Engineer: An arginine stands beside a strip of small and hydrophobic side chains on the helices of our target, a methyl-accepting chemotaxis protein from the Pseudomonas syringae group. The target sequence is: MQKILKAIRELQRRIAETMEQIQKALKDPSLSPEERRTKAAALQTVLTTLQAQVSNSTADLSSLMNSLNSSDADKTKAGMLVLAKM

The starting binder, a 91-residue minibinder, is: PSEEEIDKLFEEIIEFFRKYDPGKEGHIKRLAREYKKAEKEGNIMKMMIILVQFLKNLTQLIQIVKDVEDKEKIRQLIDELIKMALKLISS

The two are predicted to dock like this:
């Protein structure tokens, strides 16, 4: 459980960093319009990929909690922790 | 990453497409060849575009994979591709 939560928090940190990189690329005057668009599009794909991994890891957390016979209160608490970090 | 490490990464990706979505295997092989060509040419922009295509294809593939061990291996491949793409983007 703690390992999955740690992985989700790390993915969320990388999401925030990627969003910052998108803004930096869009504002970078040294890039041609084509370079700017290509870098922003690549960063957007990285962002979308990281978001998909969060969804996948959240589903794995739910499955793990069910197989460990975790209480409904524990599942709600873990879900709230994930949502609070989003 | 070394040329050998990149070749191993691409072969592992090709093998997963061969196993789970063989209709795309040829396309993935072409992406791998085009990446190596772009690398020899020093074409950083084309390398980024190709890595993005790898990411999009693997994201689709993992959704039809049910085996837990194979899913985790595919997640590791996606993570390696993200690292490579971010390195090129910041270069």
């Amino acid at each position: 459980m703690q390992k999955i939560l740690k992985a989700i928090r790390e993915l969320q940190r990388r999401i925030a960093e990627t969003m910052e990189q998108i803004q930096k690329a869009l504002k970078d005057p040294s890039l041609s319009p084509e370079e700017r668009r290509t870098k922003a599009a690549a960063l957007q794909t990285v962002l979308t990929t990281l978001q998909a991994q969060v969804s996948n890891s959240t589903a794995d957390l739910s499955s793990l909690m069910n197989s460990l016979n975790s209480s409904d209160a524990d599942k709600t608490k873990a879900g709230m922790l994930v949502l609070a970090k989003m | 990453p070394s040329e050998e490490e990149i070749d191993k990464l691409f072969e592992e990706i090709i093998e997963f497409f061969r196993k789970y979505d063989p209709g795309k295997e040829g396309h993935i092989k072409r992406l791998a060849r085009e990446y190596k060509k772009a690398e020899k040419e020093g074409n950083i922009m084309k390398m980024m575009i190709i890595l993005v295509q790898f990411l999009k294809n693997l994201t689709q593939l993992i959704q039809i994979v049910k085996d837990v061990e194979d899913k985790e291996k595919i997640r590791q491949l996606i993570d390696e591709l993200i690292k490579m793409a971010l390195k090129l983007i910041s270069s």

Analyst: That arginine is R14, and the binder's D79 forms a salt bridge with it. Binder helices 3 and 4 cover the target's A42, T45, V46 and L50, reaching its K39 at one end and D60 at the other. All structures and outcomes here come from computation, with nothing measured in an assay.

Engineer: The binder's K71, on helix 4, only grazes the target's N56 and D60. Is K71Q predicted to be deleterious to binding?

Analyst: Yes, severely so in the prediction. Q71 finds no lasting partner. Removing a positive charge near the target's acidic D60 probably costs more than such light contact suggests.

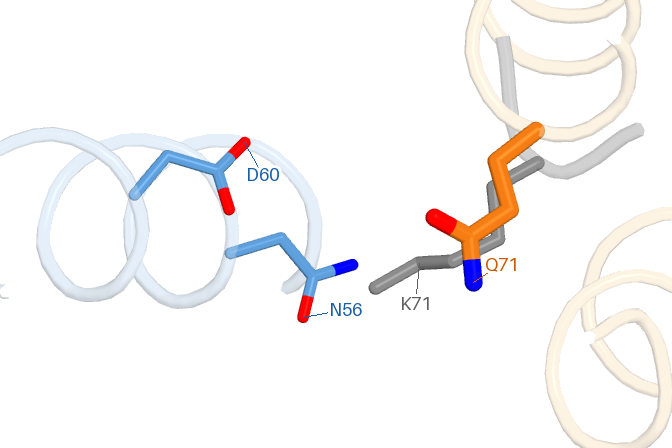
K71Q beside target N56 and D60, with the old side chain gray, the new one orange and target residues blue. Each close-up shows one of several predicted models, with close polar atoms joined by dashes; a bond that most other predictions lack is treated as absent in the text.

Engineer: The binder's K56 rests on target T45, T59 brushes target T49 and A52, and R75 bonds to target N56 and D60. Is K56S/T59H/R75H expected to keep, gain or lose binding?

Analyst: It is likely to lose a great deal, and the mutant cannot be placed reliably on the target. Histidine is shorter than arginine and mostly uncharged, so the D60 salt bridge may be the casualty, but any of these edits could contribute.

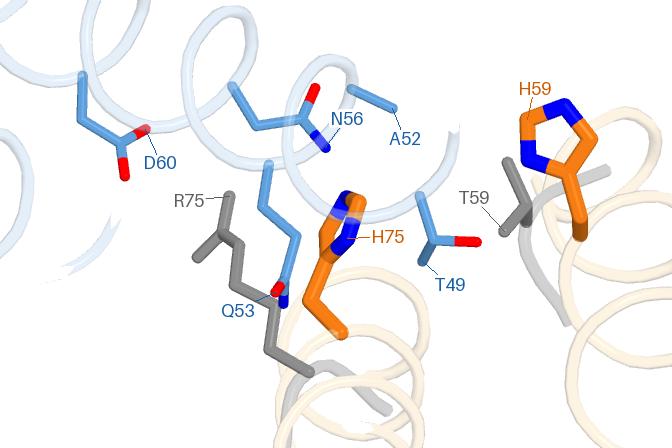
R75H and T59H with target T49, A52, Q53, N56 and D60.

Engineer: I82, on binder helix 4, lies against the target's V46 and L50. How does I82E affect the bound state?

Analyst: The modelled bound state is greatly destabilised, with no trustworthy arrangement of the chains. A carboxylate against those hydrophobic side chains would presumably shed water without gaining a compensating partner.

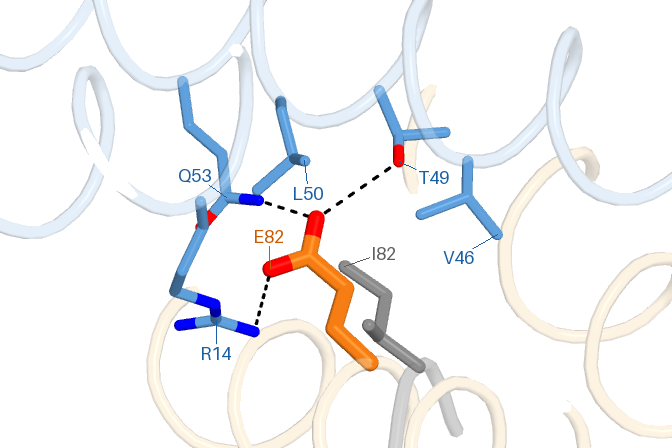
I82E near target V46, T49 and L50.

Engineer: K71Y/I82L/S91T changes those same binder residues, K71 and I82, plus the terminal S91, which skims target K39. Would it be expected to raise or lower binding?

Analyst: Lower it sharply, by the prediction. L82 still meets the target's V46 and L50 and adds T49, but Y71 only brushes N56. The binder's R75 switches its hydrogen bond from target N56 to S57. Losing the charge at 71 is a plausible cause, so leucine itself cannot be judged.

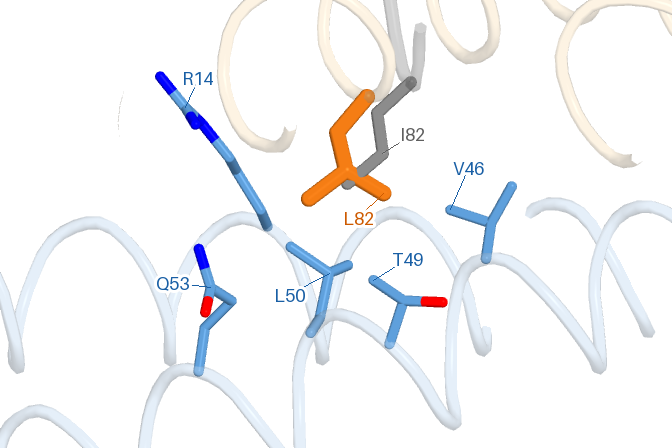
I82L near target V46, T49 and L50.

Engineer: K83, on binder helix 4, has no persistent contact with the target. Does K83N strengthen predicted binding?

Analyst: Yes, binding is predicted to strengthen. N83 hydrogen-bonds to the target's R14. A neutral amide can accept a bond from arginine, whereas lysine would repel it, and both effects may matter. This mutant becomes the parent sequence, the one that further edits build on.

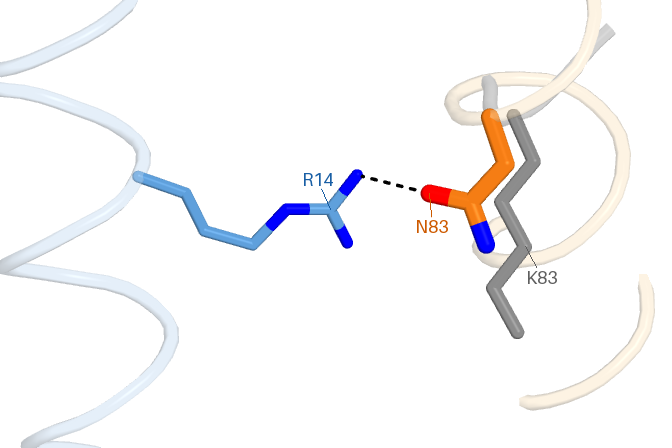
K83N beside target R14.

Engineer: In this parent sequence, K71 forms a salt bridge with the target's D60. Is K71P deleterious?

Analyst: Yes, the predicted loss is large. P71 makes no lasting contact, and the binder's R75 loses its hydrogen bond to target N56. Proline may disturb helix 4, though the missing charge is what it shares with glutamine and tyrosine here.

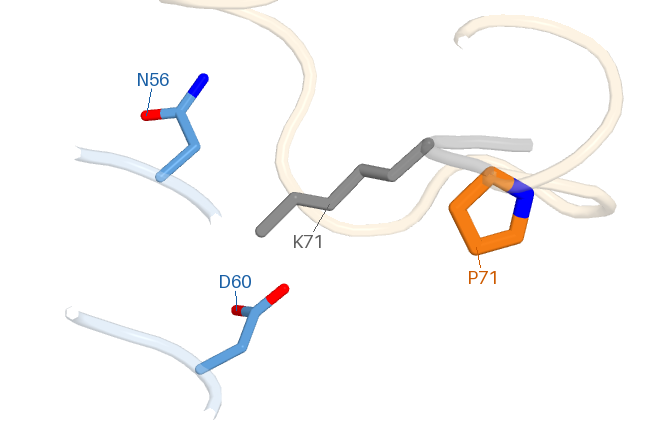
K71P beside target N56 and D60.

Engineer: V52, on binder helix 3, sits against the target's A42 and T45. Is V52A expected to keep, gain or lose binding?

Analyst: It is expected to lose heavily. The alanine still reaches T45 but not A42, and the binder's I89 also parts from A42. The smaller side chain probably leaves that spot underfilled.

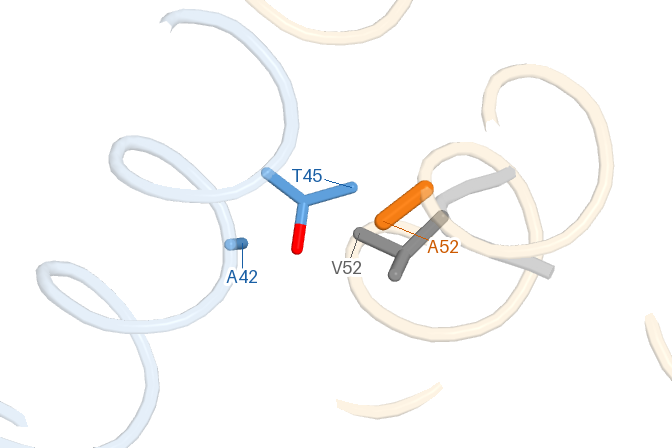
V52A with target A42 and T45.

Engineer: V52A/A85V/I89V combines that edit with changes on helix 4. The binder's A85 grazes target V46, while I89 contacts target K39, A42 and L43. What happens to the bound state?

Analyst: It is stabilised in the prediction, and this mutant becomes the parent sequence. V85 now covers the target's A42 and V46, while V89 keeps L43 and the backbone hydrogen bond to K39. The binder's L55 also settles against target T45. Since V52A alone fares badly, the helix 4 edits together appear to compensate, perhaps by supplying bulk over A42 from the other side.

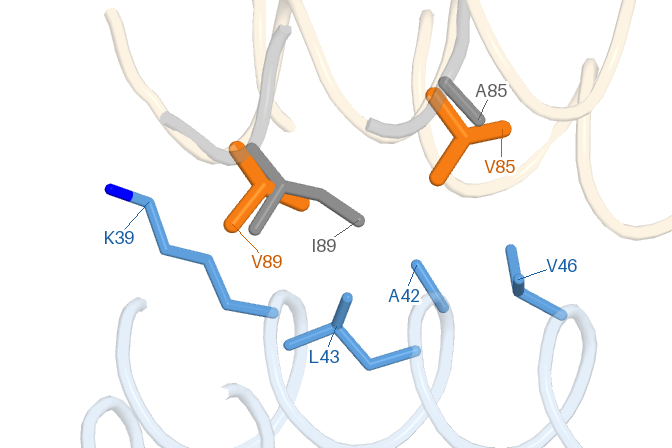
I89V and A85V with target K39, A42, L43 and V46.

Engineer: M48, on binder helix 3, leans on the target's K39. Relative to the parent sequence, would M48W be expected to raise or lower binding?

Analyst: Lower it considerably, by the prediction. W48 touches target T38 as well as K39, but the binder's V85 leaves A42 and its K71 loses the D60 salt bridge. The rigid ring may shift the binder where flexible methionine adapts.

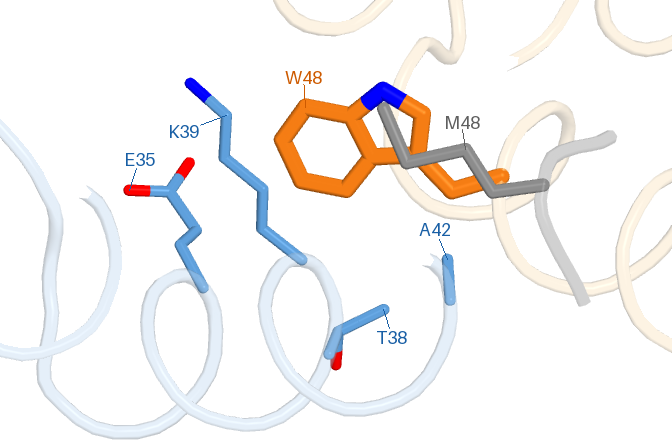
M48W with target E35, T38, K39 and A42.

Engineer: The binder's F16 on helix 1, I62 on helix 3 and K87 on helix 4 all lack a regular partner on the target. Does F16L/I62L/K87A strengthen modelled binding?

Analyst: Yes, stronger binding is predicted, and all these edits enter the parent sequence. L62 lies against the target's N56, while L16 and A87 remain out of contact. Leucine's different branching may extend the interface, but effects on the binder's own fold could matter too, so no single edit earns the credit.

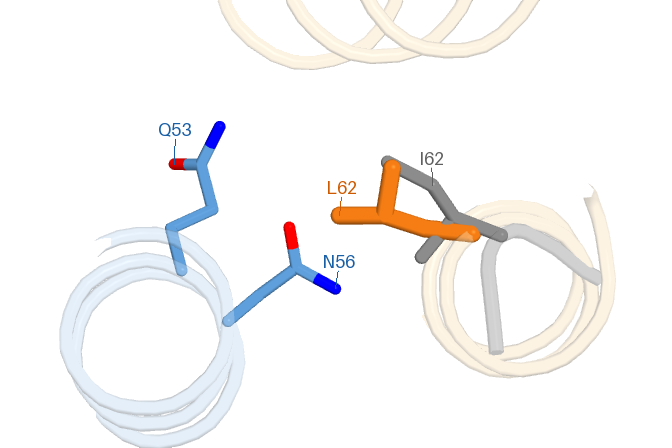
I62L near target Q53 and N56.

Engineer: The binder's I49 contacts target T38, its A52 contacts T45, and its R75 bonds to N56 and D60. Is I49V/A52K/R75M deleterious?

Analyst: Yes, strongly so as modelled. V49 hardly reaches T38, K52 stays on T45, and M75 merely skims the target's Q53 and N56. Methionine cannot replace arginine's salt bridge and hydrogen bond, a likely cost, although the other edits may share the blame.

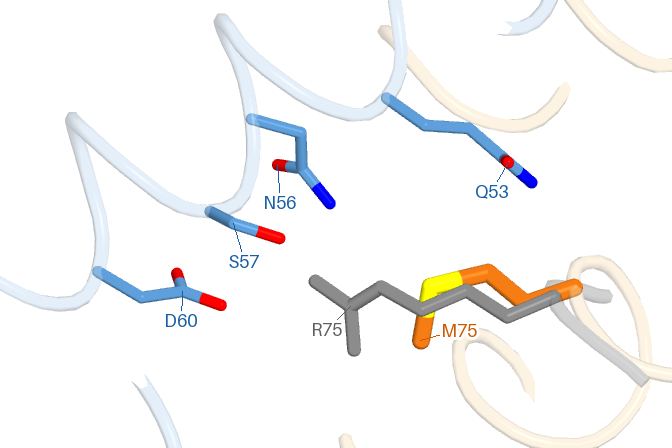
R75M with target Q53, N56, S57 and D60.

Engineer: L86, on binder helix 4, lightly touches the target's R14, Q21 and L43. Is L86P predicted to keep, gain or lose binding?

Analyst: A large loss is likely. P86 only brushes Q21, and on helix 3 the binder's L55 and K56 leave target T45 while L62 leaves N56. Proline lacks the backbone NH that a helix needs, so it may distort helix 4 and unsettle its neighbour.

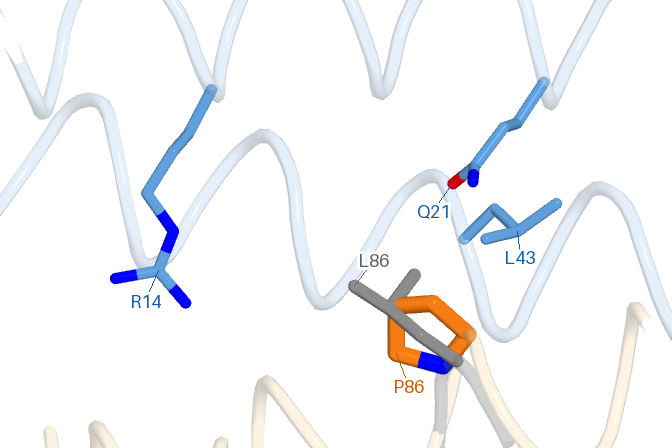
L86P with target R14, Q21 and L43.

Engineer: The binder's V89 sits against target L43 and makes a backbone hydrogen bond to K39. What does V89Q do to the bound state?

Analyst: The computed bound state is much less stable. Q89 hydrogen-bonds to the target's Q21 and touches K39 and L43, but the backbone bond disappears. At the far end, the binder's K71 loses its salt bridge to D60 and R75 its bond to N56. Accommodating the longer, polar side chain may displace the whole helix.

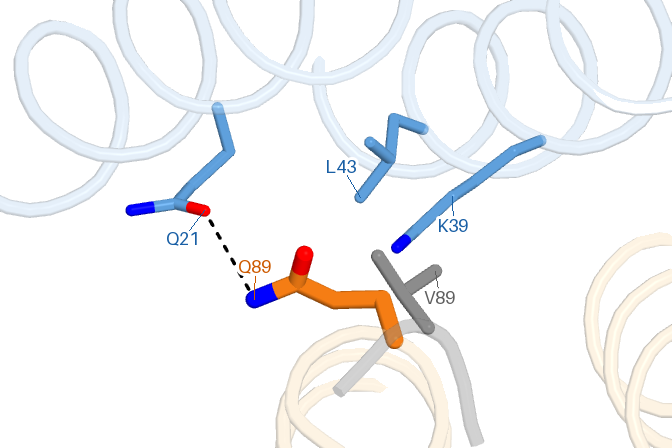
V89Q with target Q21, K39 and L43.

Engineer: I82K/L86Y/V89G replaces the binder residues that cover target V46 and L50, graze R14, Q21 and L43, and hold K39 and L43, respectively. Would predicted binding rise or fall?

Analyst: It would most likely fall steeply, although K82 hydrogen-bonds to target Q53 and Y86 to target T18. G89 keeps the backbone bond but gives up L43. New polar bonds probably cannot repay a charge against V46 and L50 and a helix-weakening glycine, though those costs cannot be separated.

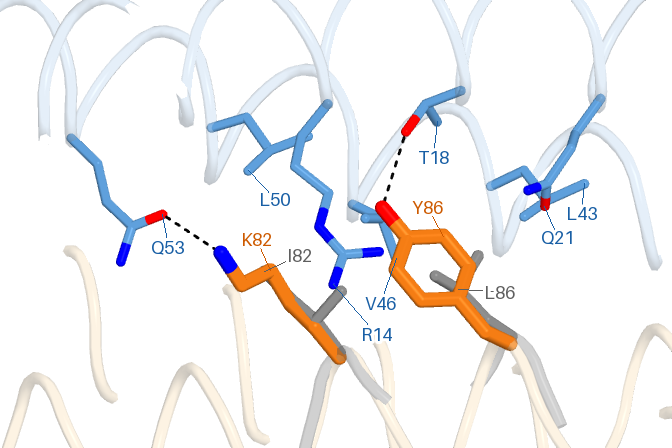
I82K and L86Y with target T18, Q21, L43, V46, L50 and Q53.

Engineer: The binder's L55 and K56 both rest on target T45, and K71 pairs with D60. Does L55P/K56R/K71S strengthen computed binding?

Analyst: No, predicted binding is weaker, though the drop is less drastic than for the preceding mutant. R56 keeps T45, P55 only grazes target T49, and S71 has no lasting partner. Both a proline within helix 3 and the lost salt bridge are plausible causes.

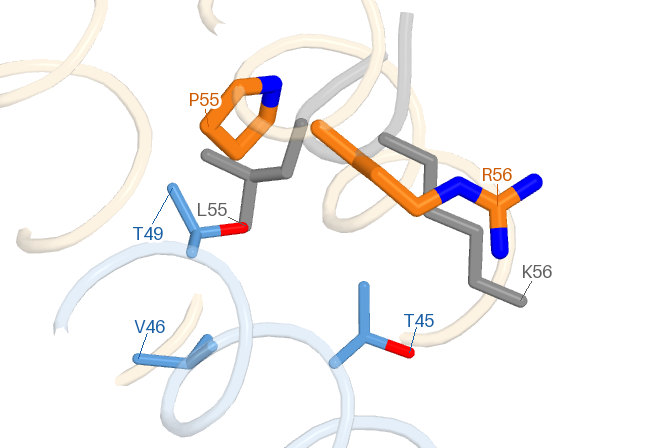
K56R and L55P with target T45, V46 and T49.

Engineer: The binder's L55 meets target T45, L62 meets N56, and D79 pairs with R14. Is L55G/L62E/D79E deleterious?

Analyst: Yes, by a wide predicted margin. G55 leaves T45, and E62 hydrogen-bonds to N56 while the binder's R75 loses its own bond there. E79 scarcely reaches R14 despite retaining the charge. That salt bridge may depend on side-chain length, but the accompanying edits cloud the inference.

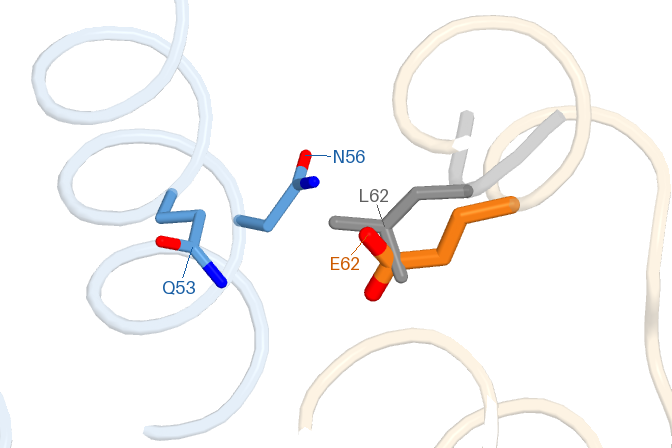
L62E near target Q53 and N56.

Engineer: The binder's M48 now spans target K39 and A42, its A52 touches T45, and V89 holds K39 and L43. Is M48F/A52Q/V89W expected to keep, gain or lose binding?

Analyst: It is expected to lose a lot. F48 retains only A42, and Q52 hydrogen-bonds to T45 as the binder's L55 and K56 lose contact there. W89 moves over target T38, K39 and A42, giving up L43 and the backbone bond. The combined bulk probably prevents a close fit.

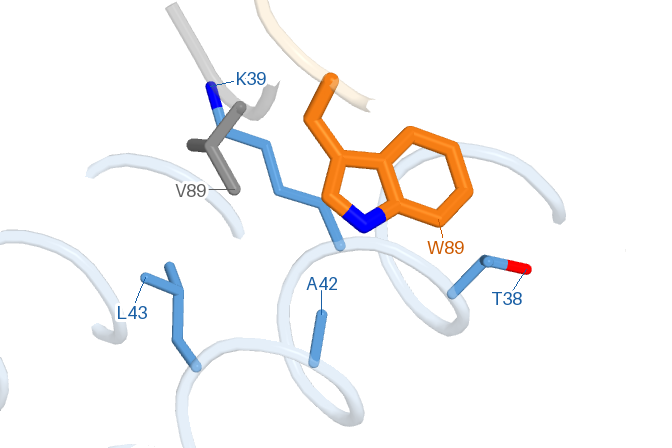
V89W with target T38, K39, A42 and L43.

Engineer: The binder's L55 lies on target T45, I82 on V46 and L50, and V85 on A42 and V46. How does L55Y/I82M/V85P affect the bound state?

Analyst: It is severely destabilised in the prediction, and no dependable binding arrangement emerges. Proline within helix 4 is a natural suspect, but the whole hydrophobic centre changes at once, so the cause is uncertain.

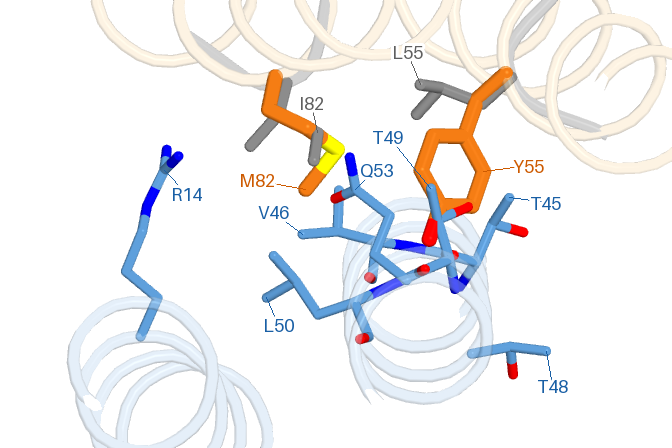
I82M and L55Y near target T45, V46, T49 and L50, with the mutant overlaid on the parent sequence's pose.

Engineer: The binder's M48 contacts target K39 and A42, I49 contacts T38, and L55 contacts T45. Would M48D/I49T/L55F be predicted to raise or lower binding?

Analyst: It is predicted to lower it greatly. D48 hydrogen-bonds to target T45 and F55 reaches target T45 and T49, but the threonine at binder position 49 loses touch with T38. The binder's A52 and K56 also leave T45. Shorter, polar side chains probably seat this end of helix 3 poorly, though phenylalanine may contribute.

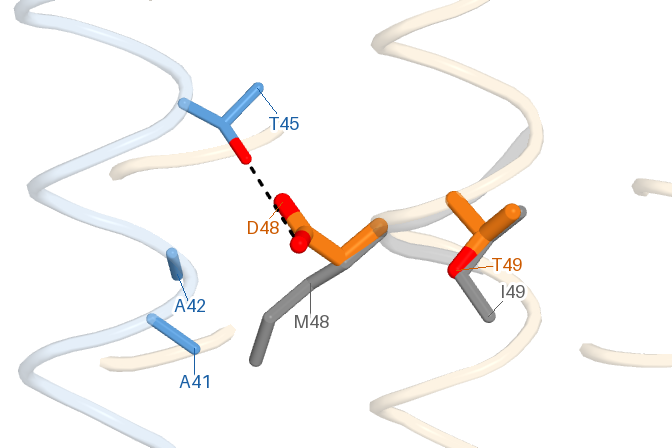
M48D and I49T near target A41, A42 and T45, with the parent sequence's structure overlaid on the new pose.

Engineer: Which design comes out best overall?

Analyst: The one carrying F16L/V52A/I62L/K83N/A85V/K87A/I89V. It has a confidently modelled interface and is predicted to bind far better than the starting design. Its sequence is: PSEEEIDKLFEEIIELFRKYDPGKEGHIKRLAREYKKAEKEGNIMKMMIILAQFLKNLTQLLQIVKDVEDKEKIRQLIDELINMVLALVSS

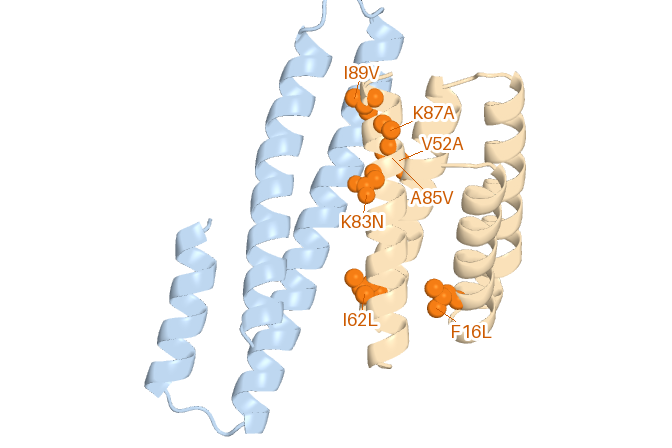
The final complex, with the target pale blue, the binder pale orange and side chains that differ from the start shown as orange spheres.

Engineer: What does this target want from a binder?

Analyst: The predictions favor a close-fitting aliphatic centre. Binder I82, V85 and V89 cover the target's A42, L43, V46 and L50, with V89 also bonding to K39 through the backbone. On helix 3, M45, M48 and I49 cover the region around target T38 and K39, A52, L55 and K56 meet T45, and L62 meets N56. Alanine at binder position 52 is favored only in company with V85 and V89.

At the edges, they favor complementary polar groups: positive K71 and R75 facing the target's D60, with R75 also bonding to N56, and acidic D79 with neutral N83 facing its R14. They disfavor a charge at binder position 82, lysine at 83, loss of the positive charge at 71, large rings at 48, long side chains at 89 and proline in the contacting helices. A new hydrogen bond is generally not expected to pay when it disturbs the surrounding fit.